The target is the prophage minor tail protein Z (GPZ) of Desulfoluna spongiiphila.

Target sequence: MAGLQTAMSGIKNGTERVLTQAINATVKTMKTQTRMRIGNELNLTAARISKDLTTKKASFGHLSGAVIARGRPVGLVSFGAKKYGGGRGKGIAVKVKRSGSRAKLKHAFILDGMRGNTPGSRGNRQVFFRQMKGGKRVARYQVRTLHGPRIEDIFASDKVRKPLETQAAHLLARNIDKGIADTLRRFG

Starting minibinder, 65 residues: MDKEVALYMVALPDGRNVLAFLYMSKKELEEFKKKYPKVKFIFKKNSKDISKKLKEFYKKLKKKK

This is the structural model for those sequences.
């Protein structure tokens, strides 16, 4: 009886199994596609983009799945920031968009993160900018970390979002067809 | 089965953007929107063909036992 009930439950749950598997296959592919399309727009490594992308998988009883873009603004250091002009005082060159030109930031510099003005302080490597007043450098404590766009903002942009939405719908339909055909072959 | 598969793009109040596949009835979706009124639904694509295919598939499984 338990074995028969399990078999009959499996047949009744075949639709949920197909949908779960199809959603999860689609979400897996769509994470990769999202990373690729964001990377085509921004000069960031795939690893950096992946840190701000997560997925939610479907399961029996919770038939939903998602690709989620979240993150803080991305520090300019991640956009290929380099010193230019040699020596101190020249500034930082950075490339935010892959299609754009390098931007030169005259009063920016790269240091390990500052947790205060304590010498030897350690933190994440960042691009900093010294605040200017009247074109002259102001108090030495007035530095700012510089950031580029957020991953989630690029994800929601029309150029990235619209192709992904179309591809996701197409992939889900194909994965459903595949799951139905595979299941019917086994039972029929 | 009043549930259907739909593709959504939603913006959450904490700044997350989500591309989601949801399998919900119309009633369940309206209850979700009432419970979370700050969630912004940017896009919905109804997958009527997928929902129909799943219904036909279910019927075929019932006939085969």
């Amino acid at each position: 009886m338990a074995g028969l009930q399990t078999a009959m439950s499996g047949i009744k749950n075949g639709t949920e199994r197909v949908l779960t598997q199809a959603i999860n296959a689609t979400v897996k592919t769509m994470k990769t596609q999202t990373r690729m399309r964001i990377g085509n727009e921004l000069n960031l490594t795939a690893a950096r983009i992946s840190k701000d992308l997560t997925t939610k998988k479907a399961s029996f009883g919770h038939l939903s799945g998602a690709v989620i873009a979240r993150g803080r603004p991305v520090g300019l250091v991640s956009f290929g920031a380099k010193k230019y002009g040699g020596g101190r005082g020249k500034g930082i060159a950075v490339k935010v968009k892959r299609s754009g030109s390098r931007a030169k930031l005259k009063h920016a510099f790269i240091l390990d993160g500052m947790r205060g003005n304590t010498p030897g302080s350690r933190g994440n490597r960042q691009v900093f900018f010294r605040q200017m007043k009247g074109g002259k450098r102001v108090a030495r404590y007035q530095v700012r970390t510089l950031h580029g766009p957020r991953i989630e903002d690029i994800f929601a942009s029309d150029k990235v979002r619209k192709p992904l939405e179309t591809q996701a719908a197409h992939l889900l339909a194909r994965n459903i067809d595949k799951g139905i055909a595979d299941t019917l072959r086994r039972f029929g | 089965m009043d549930k259907e598969v739909a593709l959504y793009m939603v913006a959450l109040p904490d700044g997350r953007n989500v591309l989601a596949f949801l399998y919900m009835s119309k009633k369940e979706l309206e209850e979700f929107k009432k419970k979370y009124p700050k969630v912004k639904f940017i896009f919905k694509k109804n997958s009527k063909d997928i929902s129909k295919k799943l219904k036909e598939f279910y019927k075929k499984l019932k006939k085969k036992k």

All structures and outcomes described here are computational predictions, and none is a laboratory measurement.

## Variant 1: K45P+I50H

With K45P+I50H introduced, the predicted affinity for the target falls. Both swaps lie in the binder's second helix, where K45 rests on target A169 and I50 on target L172, A173 and I176. The variant cannot be placed reliably on the target. Proline may disturb the helix, and histidine may be too polar for this hydrophobic patch, but their effects cannot be separated. The starting design remains the parent sequence.

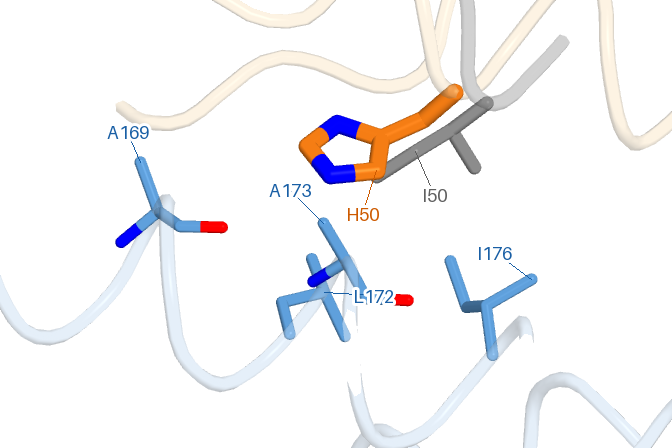
I50H, with the old side chain in gray, the new one in orange and target A169, L172, A173 and I176 in blue. These views use one predicted model apiece and draw its polar contacts as dashes; some don't hold up in repeat predictions, and the text doesn't count them.

## Variant 2: F43V

For binding to the target, F43V is predicted to be inconsequential. Binder F43, in a loop, lies against target E165, whereas the smaller valine makes no lasting contact. The aromatic ring therefore seems to contribute little beside this acidic residue. The swap is not kept.

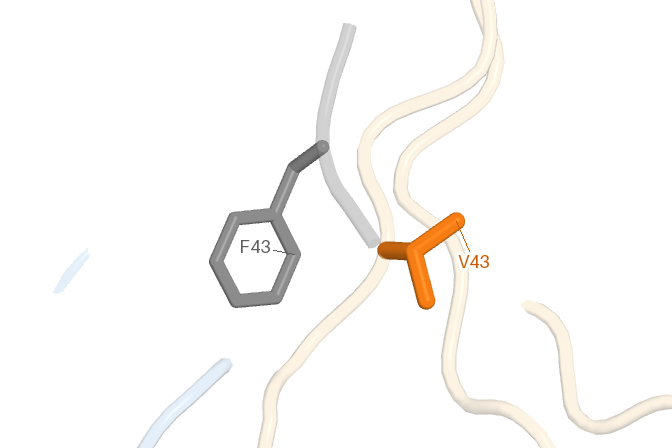
F43V, with the old binder laid onto the new pose and no target residue near enough to draw.

## Variant 3: F43N

The same loop position receives F43N, and the computed outcome is an improvement. Asparagine meets target A169 instead of E165. Elsewhere, binder M1 reaches target T15, while binder V5 and L61 lose target L19 and I11, respectively. Since valine brought no gain, removing the ring is apparently insufficient; a small polar side chain may let the loop settle differently. This variant becomes the parent sequence.

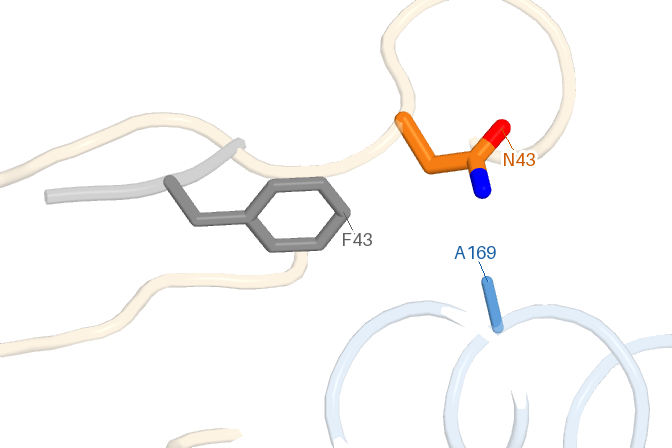
F43N beside target A169, with the old binder laid onto the new pose.

## Variant 4: F57Y

With F57Y introduced, the modelled affinity falls. From the binder's second helix, F57 fits among target G14, T15, V18, I180, T183 and L184, bridging two helical segments. Tyrosine leaves the binding pose uncertain, plausibly because its hydroxyl is costly to bury in such a nonpolar site. F57 is retained.

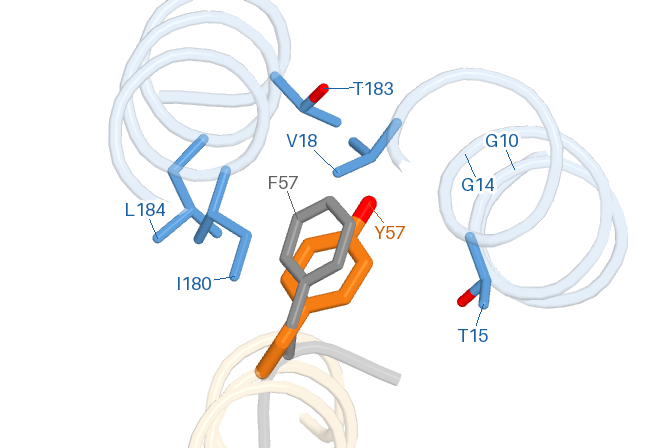
F57Y among target G14, T15, V18, I180, T183 and L184.

## Variant 5: V39A+I42V

For predicted binding, V39A+I42V is highly beneficial. Both swaps shorten binder loop side chains. Position 39 has no persistent target contact before or after, and position 42 stays against target E165. Binder M9 gains contact with E165, while binder F21 loses target L172. These modest shifts do not explain so large a gain, and neither swap can be credited alone. Both enter the parent sequence.

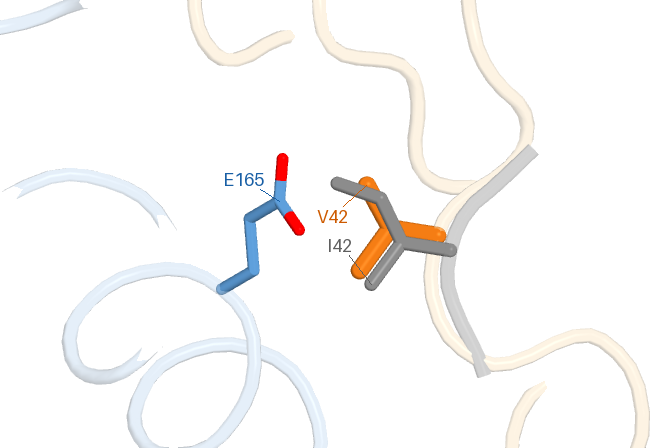
I42V beside target E165.

## Variant 6: Y23H+K60D

The binder receives Y23H+K60D, and the expected outcome is a decline. In its second strand, H23 still touches target L19 and L63 but lacks the backbone hydrogen bond that Y23 makes to L63. In its second helix, the short aspartate only grazes target L184, against which the longer K60 rests. Either loss could matter, and a new contact between binder K65 and target I11 does not compensate. The pair is discarded.

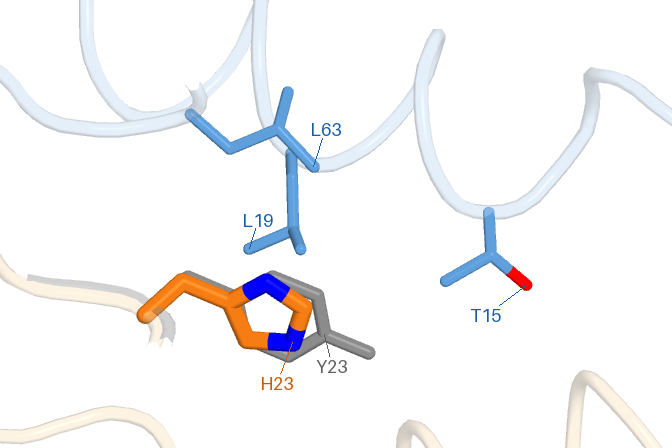
Y23H near target T15, L19 and L63.

## Variant 7: A20V+K40R

With A20V+K40R introduced, the predicted affinity holds steady. In the binder's second strand, valine contacts target A66, which alanine only brushes. In the loop, R40 forms a salt bridge with target E165 and leans on target R161, but, like lysine, it places a positive charge beside that arginine. Binder F21 regains target L172, while binder K64 loses target F187. Gains and costs may cancel, and the parent sequence is unchanged.

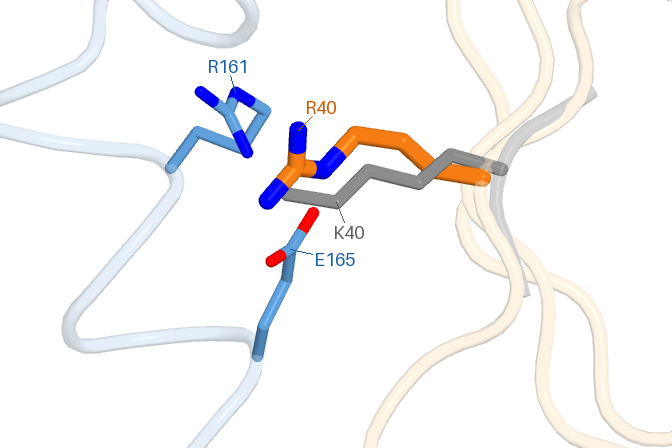
K40R near target R161 and E165.

## Variant 8: Y23F+L61F

For modelled binding, Y23F+L61F is very harmful. Binder F23 preserves the contacts with target L19 and L63, including the backbone hydrogen bond. In the second helix, F61 keeps leucine's contacts with target I11 and G14 and adds T183 and F187. Binder F21 regains target L172, but binder M9 and K64 lose target E165 and F187, respectively. The contacts do not readily explain the size of the decline; crowding at position 61 and the missing hydroxyl at 23 are both possible causes. Neither swap is kept.

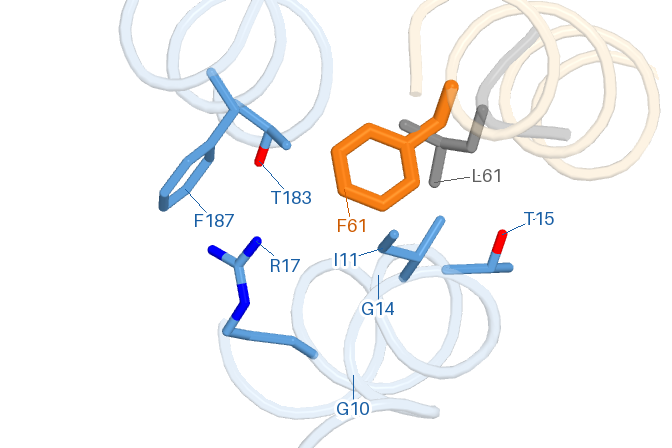
L61F among target I11, G14, T183 and F187.

## Variant 9: V18I+L61K

The swaps V18I+L61K are made, and the computed outcome is a steep decline. In the parent sequence, strand residue V18 touches target I68, and helix residue L61 touches target I11 and G14. No dependable pose emerges for the variant. A charge on that nonpolar surface seems more disruptive than one extra carbon at position 18, although neither swap is tested alone. The parent sequence stands.

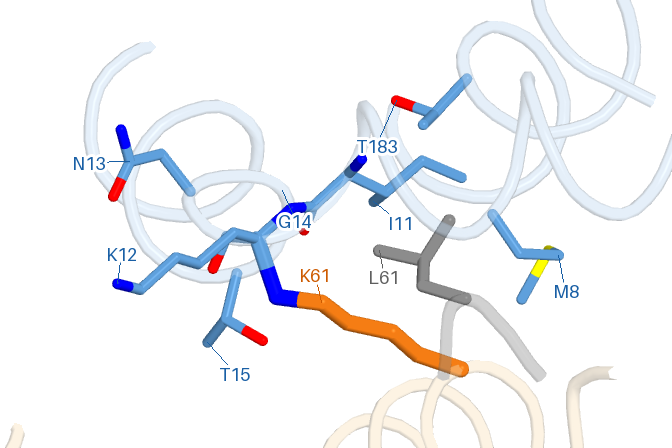
L61K near target I11, K12, G14 and T183.

## Variant 10: L19A

With L19A introduced into the binder's second strand, the predicted affinity falls sharply. The backbone hydrogen bond to target V67 survives, and the only contact lost is between binder L54 and target I176, which hardly accounts for the result. Leucine may fill space near target M30 and F155, or support the binder's own fold, in ways alanine cannot. It is retained.

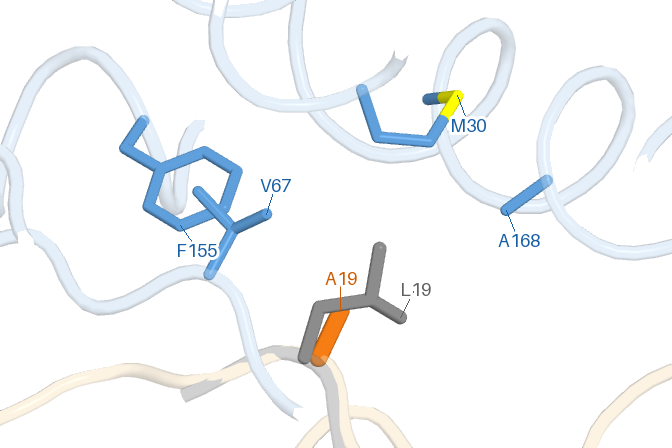
Binder L19A near target M30, V67, F155 and A168.

## Variant 11: R16K+K62R

For binding to the target, R16K+K62R is predicted to be harmful. In the binder's second strand, R16 lies on target I68 and has a backbone hydrogen bond with target E152. Lysine keeps the I68 contact but loses that bond and sits against the positively charged target R70. Helix position 62 has no stable target contact with either side chain, so R16K is the likelier cause, though it is not isolated. Both swaps are dropped.

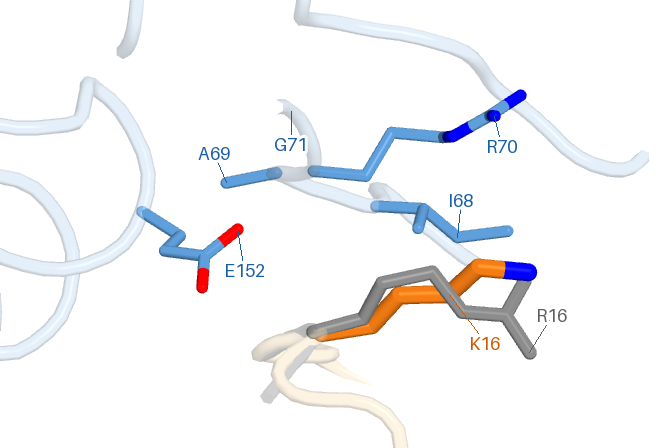
R16K near target I68, R70 and E152.

## Variant 12: F21Y

The binder's second strand receives F21Y, and the modelled outcome is a large decline. F21 sits among target I23, T26, V27, G65 and A168, with a backbone hydrogen bond to G65. Tyrosine preserves all of this and adds target L172, while binder L7 loses target A168. As at position 57, a hydroxyl in a largely hydrophobic pocket probably costs more than any added contact returns. F21 stays.

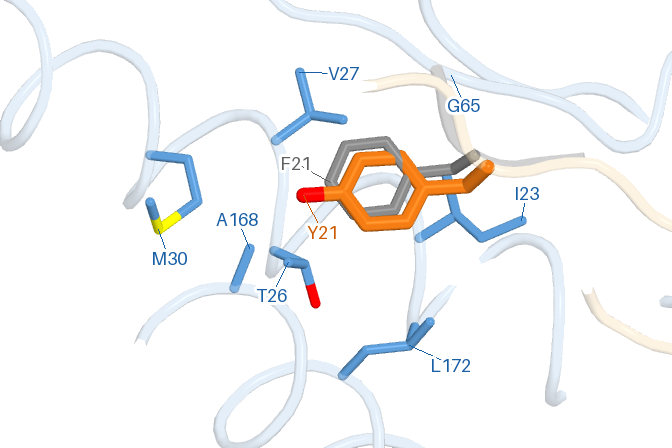
F21Y among target I23, T26, V27, G65, A168 and L172.

## Variant 13: Y23L+L61F

With Y23L+L61F introduced, the expected affinity drops steeply. In the parent sequence, Y23 engages target L19 and L63, and L61 engages target I11 and G14; the variant's pose is too uncertain to assign contacts. L61F is shared with the similarly poor variant 8, which suggests that its bulk is unwelcome, but both variants also remove Y23. The pair is not carried forward.

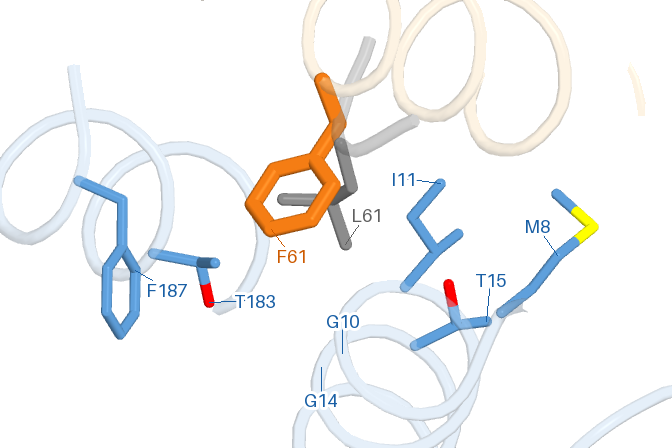
L61F near target I11, G14, T15, T183 and F187.

## Variant 14: N46I+K65Q

For predicted binding, N46I+K65Q is beneficial. In the binder's second helix, I46 gives up asparagine's hydrogen bond to the backbone of target A169 but lies against both A169 and H170. At the C terminus, Q65 reaches target I11, whereas lysine has no settled contact, and binder K64 loses target F187. Broader nonpolar contact at either site could underlie the gain. Both swaps join the parent sequence.

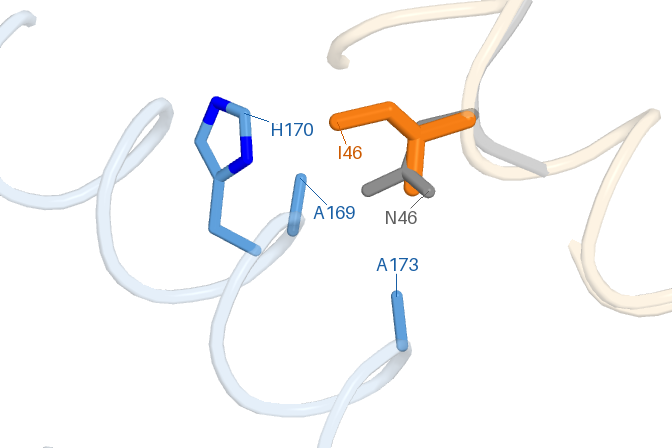
N46I beside target A169, H170 and A173.

## Variant 15: Y58K

The binder's second helix receives Y58K, and the computed outcome is essentially no change. Tyrosine only skims target T15, while lysine lies more fully against it, presumably through its aliphatic stem. The position appears peripheral enough to accept either, and the swap is not adopted.

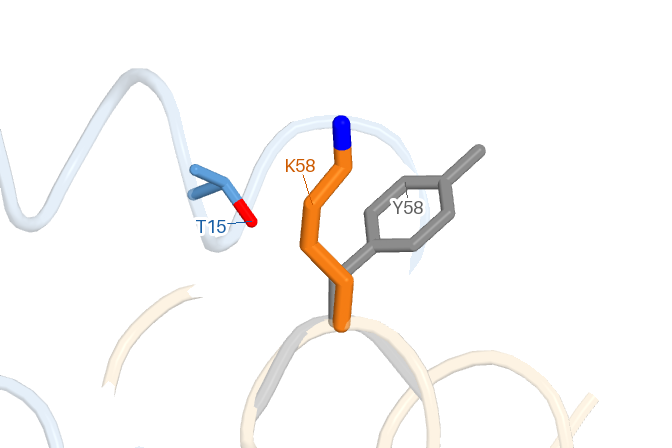
Y58K beside target T15.

## The resulting design and the target's preferences

The best design is variant 14, which carries V39A+I42V+F43N+N46I+K65Q. It is predicted to bind far better than the starting design, with a confidently modelled interface.

Final sequence: MDKEVALYMVALPDGRNVLAFLYMSKKELEEFKKKYPKAKFVNKKISKDISKKLKEFYKKLKKKQ

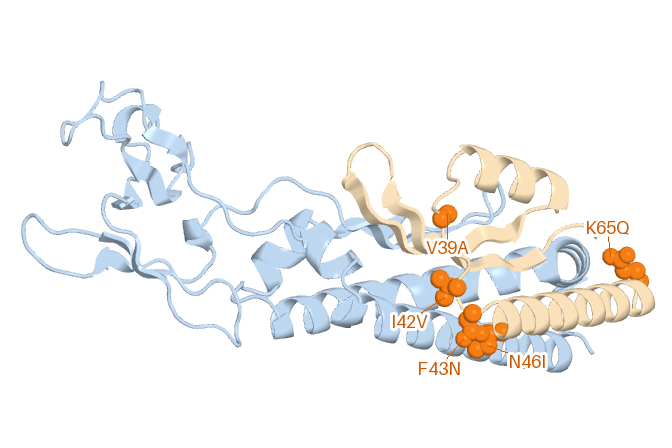
The final complex, with the target in pale blue, the binder in pale orange and the side chains that differ from the start as orange spheres.

The predictions favor a binder that pairs a strand with the target's strand and lays hydrophobic side chains across its helices. Binder N17, L19 and F21 form backbone hydrogen bonds with target A69, V67 and G65, respectively, and leucine is much preferred to alanine at binder position 19. The binder's F21 and F57 occupy largely nonpolar sites, where phenylalanine is favored over tyrosine. Binder I50, L54 and L61 extend the hydrophobic face, and K53 forms a salt bridge with target D177.

The predicted gains lie around this core, with asparagine at binder position 43, smaller side chains at 39 and 42 together, and isoleucine at 46 paired with glutamine at 65. On the weaker evidence of paired swaps, the predictions also favor keeping binder R16, Y23 and K60, and avoiding proline at 45, histidine at 50, and lysine or phenylalanine at 61.